# Tuning an antibody Fv against a bacterial BRCT domain-containing protein

The starting design was an antibody Fv seated on a mostly helical patch of a bacterial BRCT domain-containing protein. All structures and binding outcomes here were computed from modelled interfaces, not measured.

Target sequence: MISGKSFAFTGEMTTMSRKHAQEEVLRRGGSIPSSVTRELDFLVVGSKNSPLINNGNGKKGKKLRKVEELNQRGDKIQIITEGQFIDMLQVEM

Starting design: VH: QITLKESGPTLVKPTQTLTLTCTVSGFLLADGVMHWIRQPPGKALEWLGVISTFGFTRYNAAFMSRLTITKDNSKNQVVLTMNNMDPVDTATYYCARTLGYQFYFDYWGQGTLVTVSS VL: DIQMTQSPSSLSASVGDRVTITCKASQDIRYYLAWYQQKPGKAPKLLIYDASNRATGVPDRFSGSGYGTDFTFTISSLQPEDIATYFCQQDYRFPLTFGQGTKLEIK

Folding the sequences together gives this model.
Amino acid sequence: MISGKSFAFTGEMTTMSRKHAQEEVLRRGGSIPSSVTRELDFLVVGSKNSPLINNGNGKKGKKLRKVEELNQRGDKIQIITEGQFIDMLQVEM
Amino acid sequence: QITLKESGPTLVKPTQTLTLTCTVSGFLLADGVMHWIRQPPGKALEWLGVISTFGFTRYNAAFMSRLTITKDNSKNQVVLTMNNMDPVDTATYYCARTLGYQFYFDYWGQGTLVTVSS
Amino acid sequence: DIQMTQSPSSLSASVGDRVTITCKASQDIRYYLAWYQQKPGKAPKLLIYDASNRATGVPDRFSGSGYGTDFTFTISSLQPEDIATYFCQQDYRFPLTFGQGTKLEIK
């Protein structure tokens, strides 16, 4: 469910621009916070230069590292792939 | 060439279960988002539901108690099952495709008329 | 659910006429609107998506416009092969909903 949930994006997406992905979240009643905090619900990892698959560097890796750090402290931020994000868009409006 | 074709019974008795199969070709079903839509005679089209590329479903609340949509990617088939048919369910039934996260239908099957009567 | 109301329900026009059909949504759907052509006994064919974009292979006499709740579909110069029922569909929110259609006939 996207409605009432917050999303952040890291890594380059293959299906759409980050701006367009954010617009689709907003349309469905989700939110796009300005930064990654413990209150974030989802981190979407783009598939082109994914920090999960490819050894990502620089700014793309920072959001993922921060989320992993927050989760180690007990926060429950879900890390999802671009494909899982697209699947949410296909059945939730 | 992309094609979608509905098949199944054309006559069903009240209370029976309808099962329709949509067979696709020209694309990988695993990459497509598939929908079932019906058109009662002389009335507007009604969206029934969707099955995602990964096999998750969403149904129109008006029908969800009696609908199931499944698919078999290896057979290029999407199956609609609709329980407890009634004469008001008489309609032409279509399968149709959307791509990605968009919900306008770029390909439709030819449709199959299903008549529900005694 | 978002209701889509078309007008007129039927229309008779001559070849070469400009034809206009309207579609009204019961709530704001931004540009998430498609138009379809359906000939008797045939599957619908996508003409316009996102309110104003022509689908591949659709002649330029077909156009769409609108944003929010009020949408217009236009055939700039009616051709004999354009005899059909035309309907709109919103894709802003589930359930996807359709207008009841406008039956277009040639005088």

H: and L: mark the antibody's heavy and light chains, while target residues have no prefix. Numbering is sequential along each chain.

CDR-H2 lay against D87, Q90 and V91, with H:S52 and H:T53 supplying hydrogen bonds. From CDR-H3, H:Y101 reached M16, H20, E24 and L89, and H:F103 rested on Q90 and M93. The light chain met R27 through L:Y32 and L:Y92, and V91 and M93 through L:F94. Each variant was built on the best design so far, the incumbent, and compared with it.

## 1. H:F56R

With H:F56R, predicted binding rose sharply. The CDR-H2 phenylalanine had simply leaned on D87. Arginine formed salt bridges with D87 and E92 and lay against V91, so a positive charge probably suited this acidic patch better. Elsewhere, H:F54 picked up G83, and L:F94 gained a backbone-to-backbone hydrogen bond with M93. This variant became the incumbent.

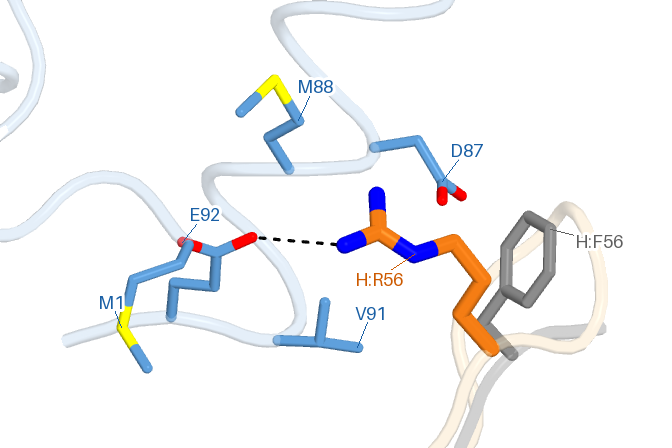
H:F56R near D87, V91 and E92, with the old side chain gray, the new one orange and target residues blue. In every panel, a dashed line is a polar contact in that particular model; the discussion ignores those that don't recur across predictions.

## 2. H:F54N and H:Y101R

The computed change in binding for H:F54N with H:Y101R was a large decrease. H:F54 had covered G83, Q84 and D87, while H:Y101 had touched the hydrophobic M16 and L89 and hydrogen-bonded to H20. The variant could not be placed reliably, so lost aromatic packing was only a possible explanation.

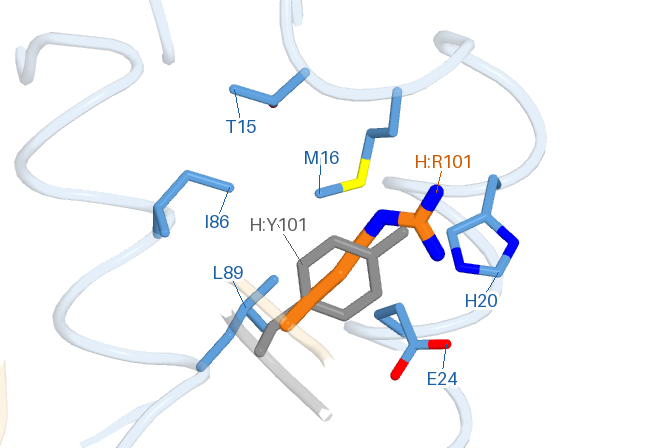
H:Y101R among M16, H20, E24 and L89.

## 3. H:F54N

H:F54N alone against the incumbent left the predicted advantage with the incumbent. Asparagine still touched D87 but lost the backbone hydrogen bond to it, along with the contacts to G83 and Q84. A small amide apparently could not cover this stretch of helix as the broad ring had.

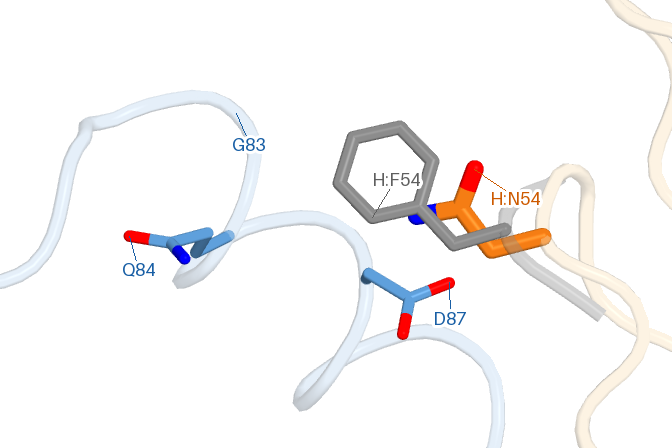
H:F54N beside G83, Q84 and D87.

## 4. H:R58A and L:Y92F

Given H:R58A and L:Y92F, modelled binding rose. In CDR-H2, alanine stayed against V91 without arginine's hydrogen bond to that residue's backbone. In CDR-L3, phenylalanine kept the backbone hydrogen bond to R27 but no longer packed against it. These losses did not explain the improvement, and neither swap was tested alone. Both were carried forward.

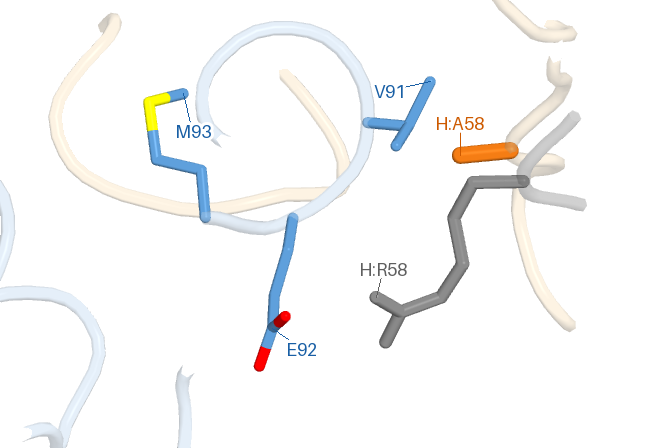
H:R58A near V91, E92 and M93.

## 5. H:F103I and L:Y32Q

For H:F103I with L:Y32Q, the predicted change was a decrease in binding. Isoleucine kept M93 but let go of Q90. In CDR-L1, glutamine only grazed R27, where tyrosine had rested on it and hydrogen-bonded to E24 and R27. H:R56 regained a salt bridge to E92, but L:R30 came near the like-charged R27, and L:F94 lost its E92 contact and M93 backbone bond. Either missing ring could have mattered.

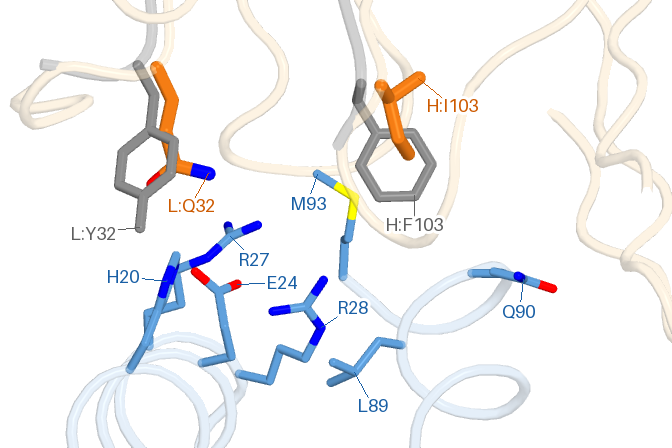
H:F103I and L:Y32Q with E24, R27, Q90 and M93.

## 6. H:S52R

Between H:S52R and the incumbent, the prediction strongly favored the incumbent. This CDR-H2 serine had hydrogen-bonded to D87 while tucked against Q90. No dependable pose emerged for arginine. Despite the nearby acid, there was probably too little room for so long a side chain.

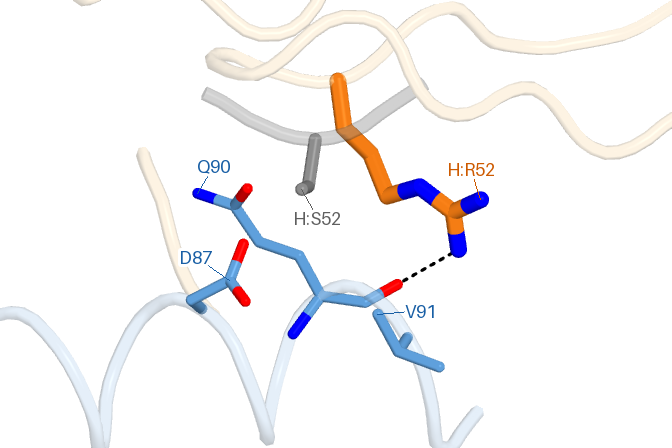
H:S52R next to D87, Q90 and V91.

## 7. L:Y32D

Predicted binding dropped steeply with L:Y32D. The variant's placement was too uncertain to show new contacts. Aspartate might seem a natural partner for R27, but it removed the ring lying against that arginine and may have put a negative charge too near E24.

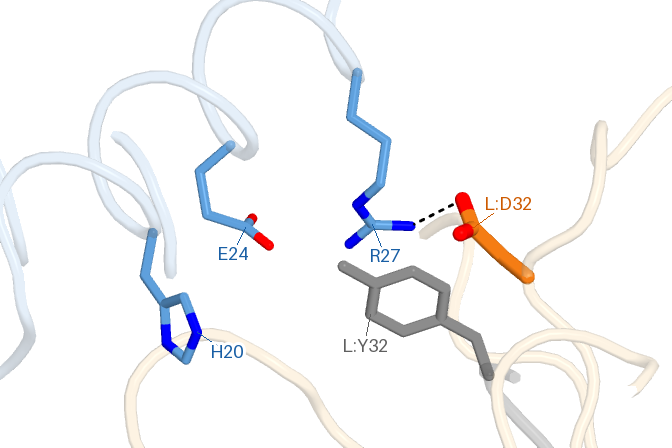
L:Y32D near H20, E24 and R27.

## 8. H:F54N on the updated incumbent

The modelled effect of H:F54N, now alongside H:R58A and L:Y92F, was a large decrease in binding. Again asparagine gave up G83, Q84 and the backbone bond to D87. This time neighboring H:T53 also lost its hydrogen bond to D87, suggesting that the ring helped seat the surrounding loop.

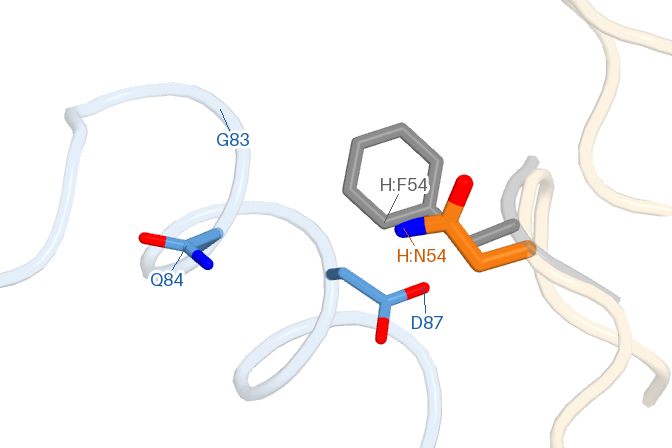
H:F54N shown with G83, Q84 and D87.

## 9. H:Y101H and L:Y32T

Against H:Y101H with L:Y32T, the incumbent held the advantage in computed binding. Histidine preserved the contacts with M16, H20 and L89 and added E24. Threonine hardly reached R27 and lost the hydrogen bonds to E24 and R27. The visible damage lay on the light chain, though the pairing left each swap's share unknown.

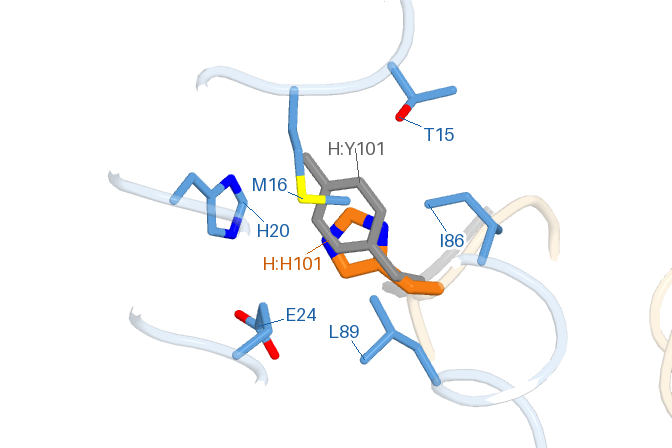
H:Y101H among M16, H20, E24 and L89.

## 10. H:V33T and L:Y32S

With H:V33T and L:Y32S, expected binding fell a long way. In CDR-H1, threonine kept valine's contact with Q90 and added a hydrogen bond to it. Serine, however, merely brushed R27 and replaced none of tyrosine's hydrogen bonding. That loss plausibly outweighed any benefit at Q90.

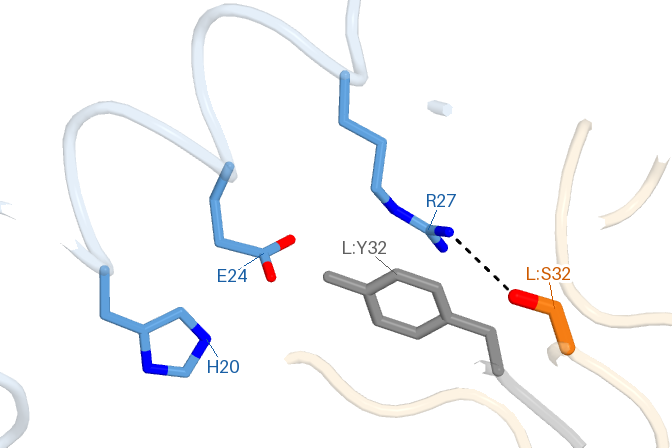
L:Y32S beside H20, E24 and R27.

## 11. H:Y101N

The predicted result of H:Y101N was a decrease in binding. Tyrosine had spanned M16, H20 and L89, whereas asparagine reached only L89. A short polar side chain seemed a poor match for a surface built partly from methionine and leucine.

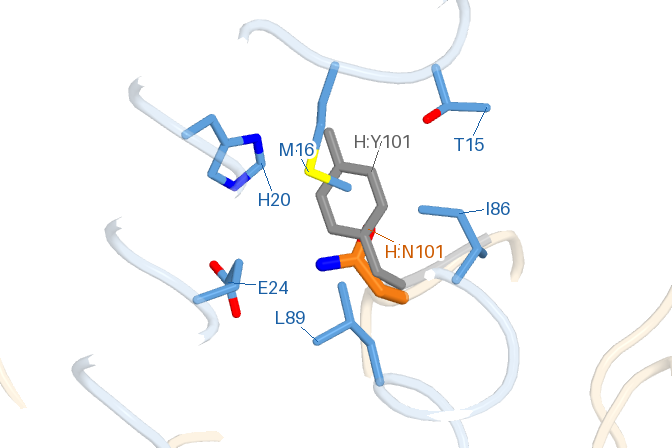
H:Y101N near M16, H20 and L89.

## 12. H:S52M

Set against H:S52M, the incumbent was far ahead in modelled binding. Methionine removed the hydroxyl that had bonded to D87, and the variant had no trustworthy pose. Since neutral methionine fared much like arginine, bulk or the missing hydroxyl was a likelier cause than charge.

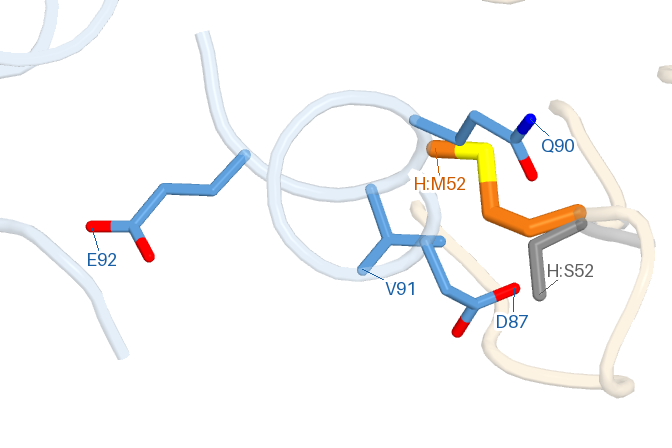
H:S52M laid onto the earlier design's pose, near D87, Q90, V91 and E92.

## 13. L:Y32F

Given L:Y32F, predicted binding stayed about level. Phenylalanine still lay against R27, although the hydrogen bonds to E24 and R27 disappeared and L:R30 approached the similarly positive R27. Read beside the other swaps here, this suggested that the ring mattered more than its hydroxyl, as flat aromatic faces pair well with arginine. The incumbent kept its tyrosine.

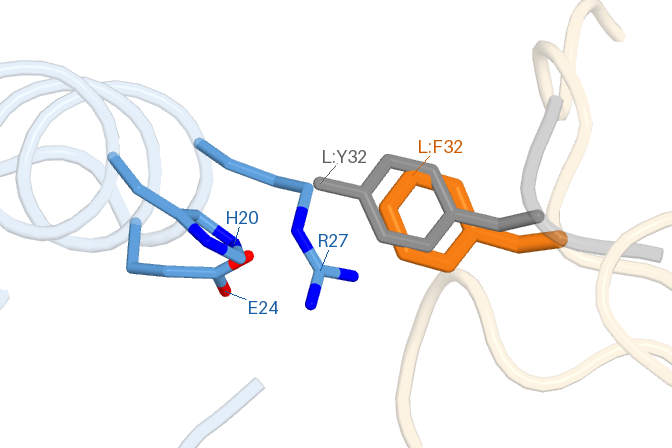
L:Y32F with H20, E24 and R27.

## 14. H:T53S and H:F103I

The computed change for H:T53S with H:F103I was a loss of binding strength. Serine retained the backbone hydrogen bond to Q90 but not threonine's side-chain bonds to D87 and Q90. Isoleucine again left Q90, while H:R56 gained the E92 salt bridge and L:F94 lost touch with E92. Both swaps thinned the contacts around Q90, a plausible cause.

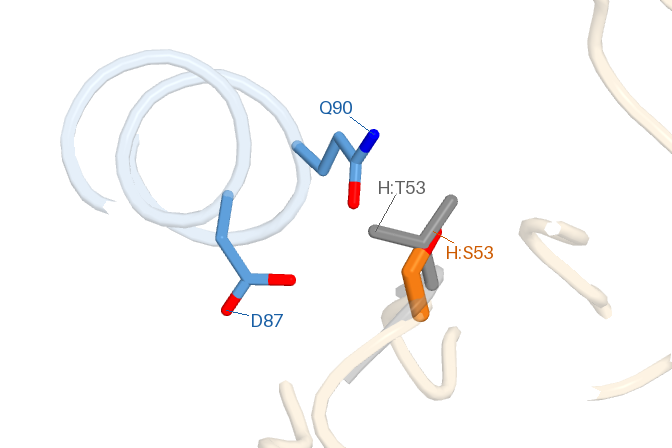
H:T53S beside D87 and Q90.

## 15. H:T53S and L:F92A

Comparing H:T53S plus L:F92A with the incumbent gave the incumbent a large predicted advantage. Serine kept its bonding to Q90 but not to D87, and alanine preserved the backbone bond to R27. Hydrogen bonds also vanished between H:F54 and D87, L:Y32 and E24, and L:F94 and M93. The smaller side chains may together have let the whole interface shift.

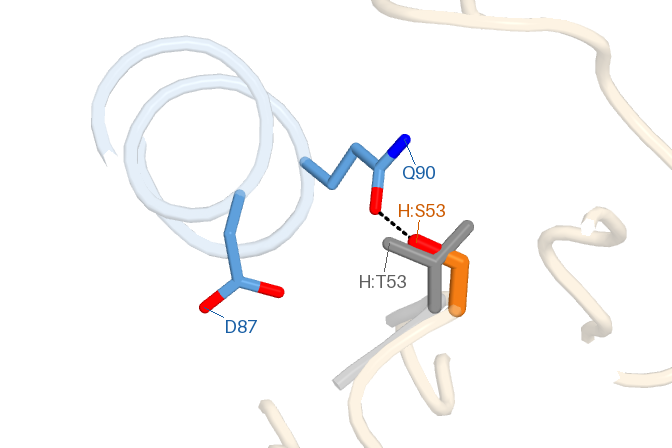
H:T53S shown with D87 and Q90.

## 16. H:V33H and H:S52Y

Modelled binding dropped heavily with H:V33H and H:S52Y. Valine and serine had both sat against Q90, and their replacements yielded no reliable pose. Crowding by the new rings would fit the other H:S52 results, but histidine's part could not be separated out.

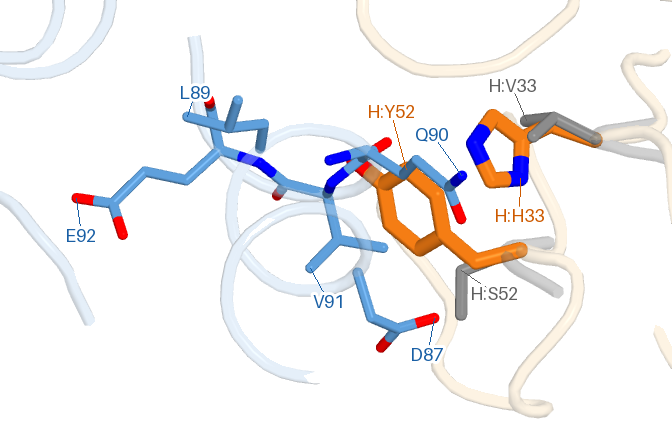
H:S52Y and H:V33H laid onto the earlier design's pose, near D87, Q90 and V91.

## 17. H:Y101I and H:Q102K

For H:Y101I with H:Q102K, the predicted change was an increase in binding. Isoleucine kept M16 and L89 and traded H20 for E24, while L:Y32 lost its hydrogen bond to E24. Neither glutamine nor lysine at H:102 contacted the target consistently. A compact hydrophobic side chain may have suited M16 and L89, and lysine may have complemented the site's acids from a distance, but neither effect was isolated. Both swaps were kept.

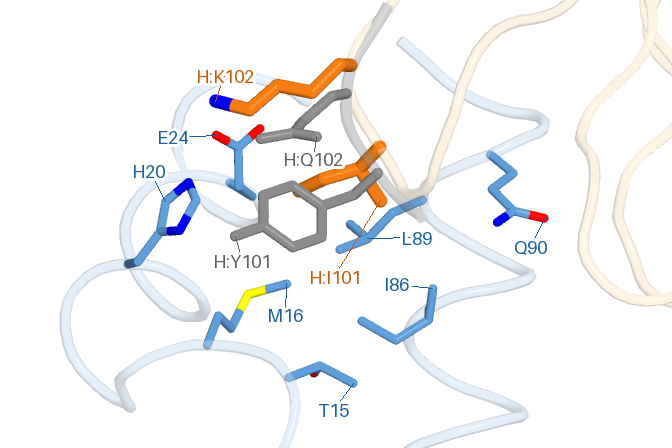
H:Y101I and H:Q102K with M16, H20, E24 and L89.

## The best design and what this target favors

Variant 17 was the best overall, with predicted binding far above the start and a confidently modelled interface. It carried H:F56R, H:R58A, H:Y101I, H:Q102K and L:Y92F.

Final design: VH: QITLKESGPTLVKPTQTLTLTCTVSGFLLADGVMHWIRQPPGKALEWLGVISTFGRTAYNAAFMSRLTITKDNSKNQVVLTMNNMDPVDTATYYCARTLGIKFYFDYWGQGTLVTVSS VL: DIQMTQSPSSLSASVGDRVTITCKASQDIRYYLAWYQQKPGKAPKLLIYDASNRATGVPDRFSGSGYGTDFTFTISSLQPEDIATYFCQQDFRFPLTFGQGTKLEIK

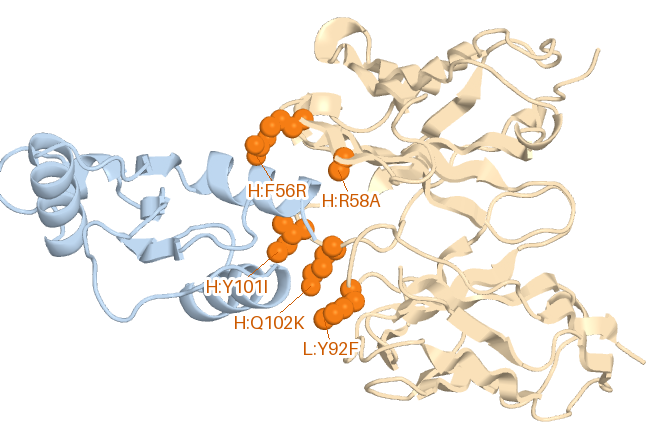
The whole final complex, with the target pale blue, the binder pale orange and side chains that differ from the start as orange spheres.

Around D87 and Q90, the predictions favored a closely fitted CDR-H2: a small hydrogen-bonding serine at H:52, an aromatic ring at H:54 and, as the clearest single gain, arginine at H:56 to pair with D87. H:V33, H:T53, H:F103 and the backbone of H:G100 completed the cradle for Q90, although those side chains were only varied in paired swaps.

On the rest of the site, they favored an aromatic ring at L:32 against R27, with the hydroxyl optional, and a side chain at H:101 able to pack against both M16 and L89. L:F94, never varied, covered V91 to M93. Alanine at H:58 with phenylalanine at L:92, and isoleucine at H:101 with lysine at H:102, were supported only as pairs.

The predictions argued against bulk at H:52, asparagine at H:54 or H:101, and polar or acidic replacements for the L:32 ring. An opposite charge nearby was not enough to justify a swap: the side chain apparently also had to fit the space and preserve the packing.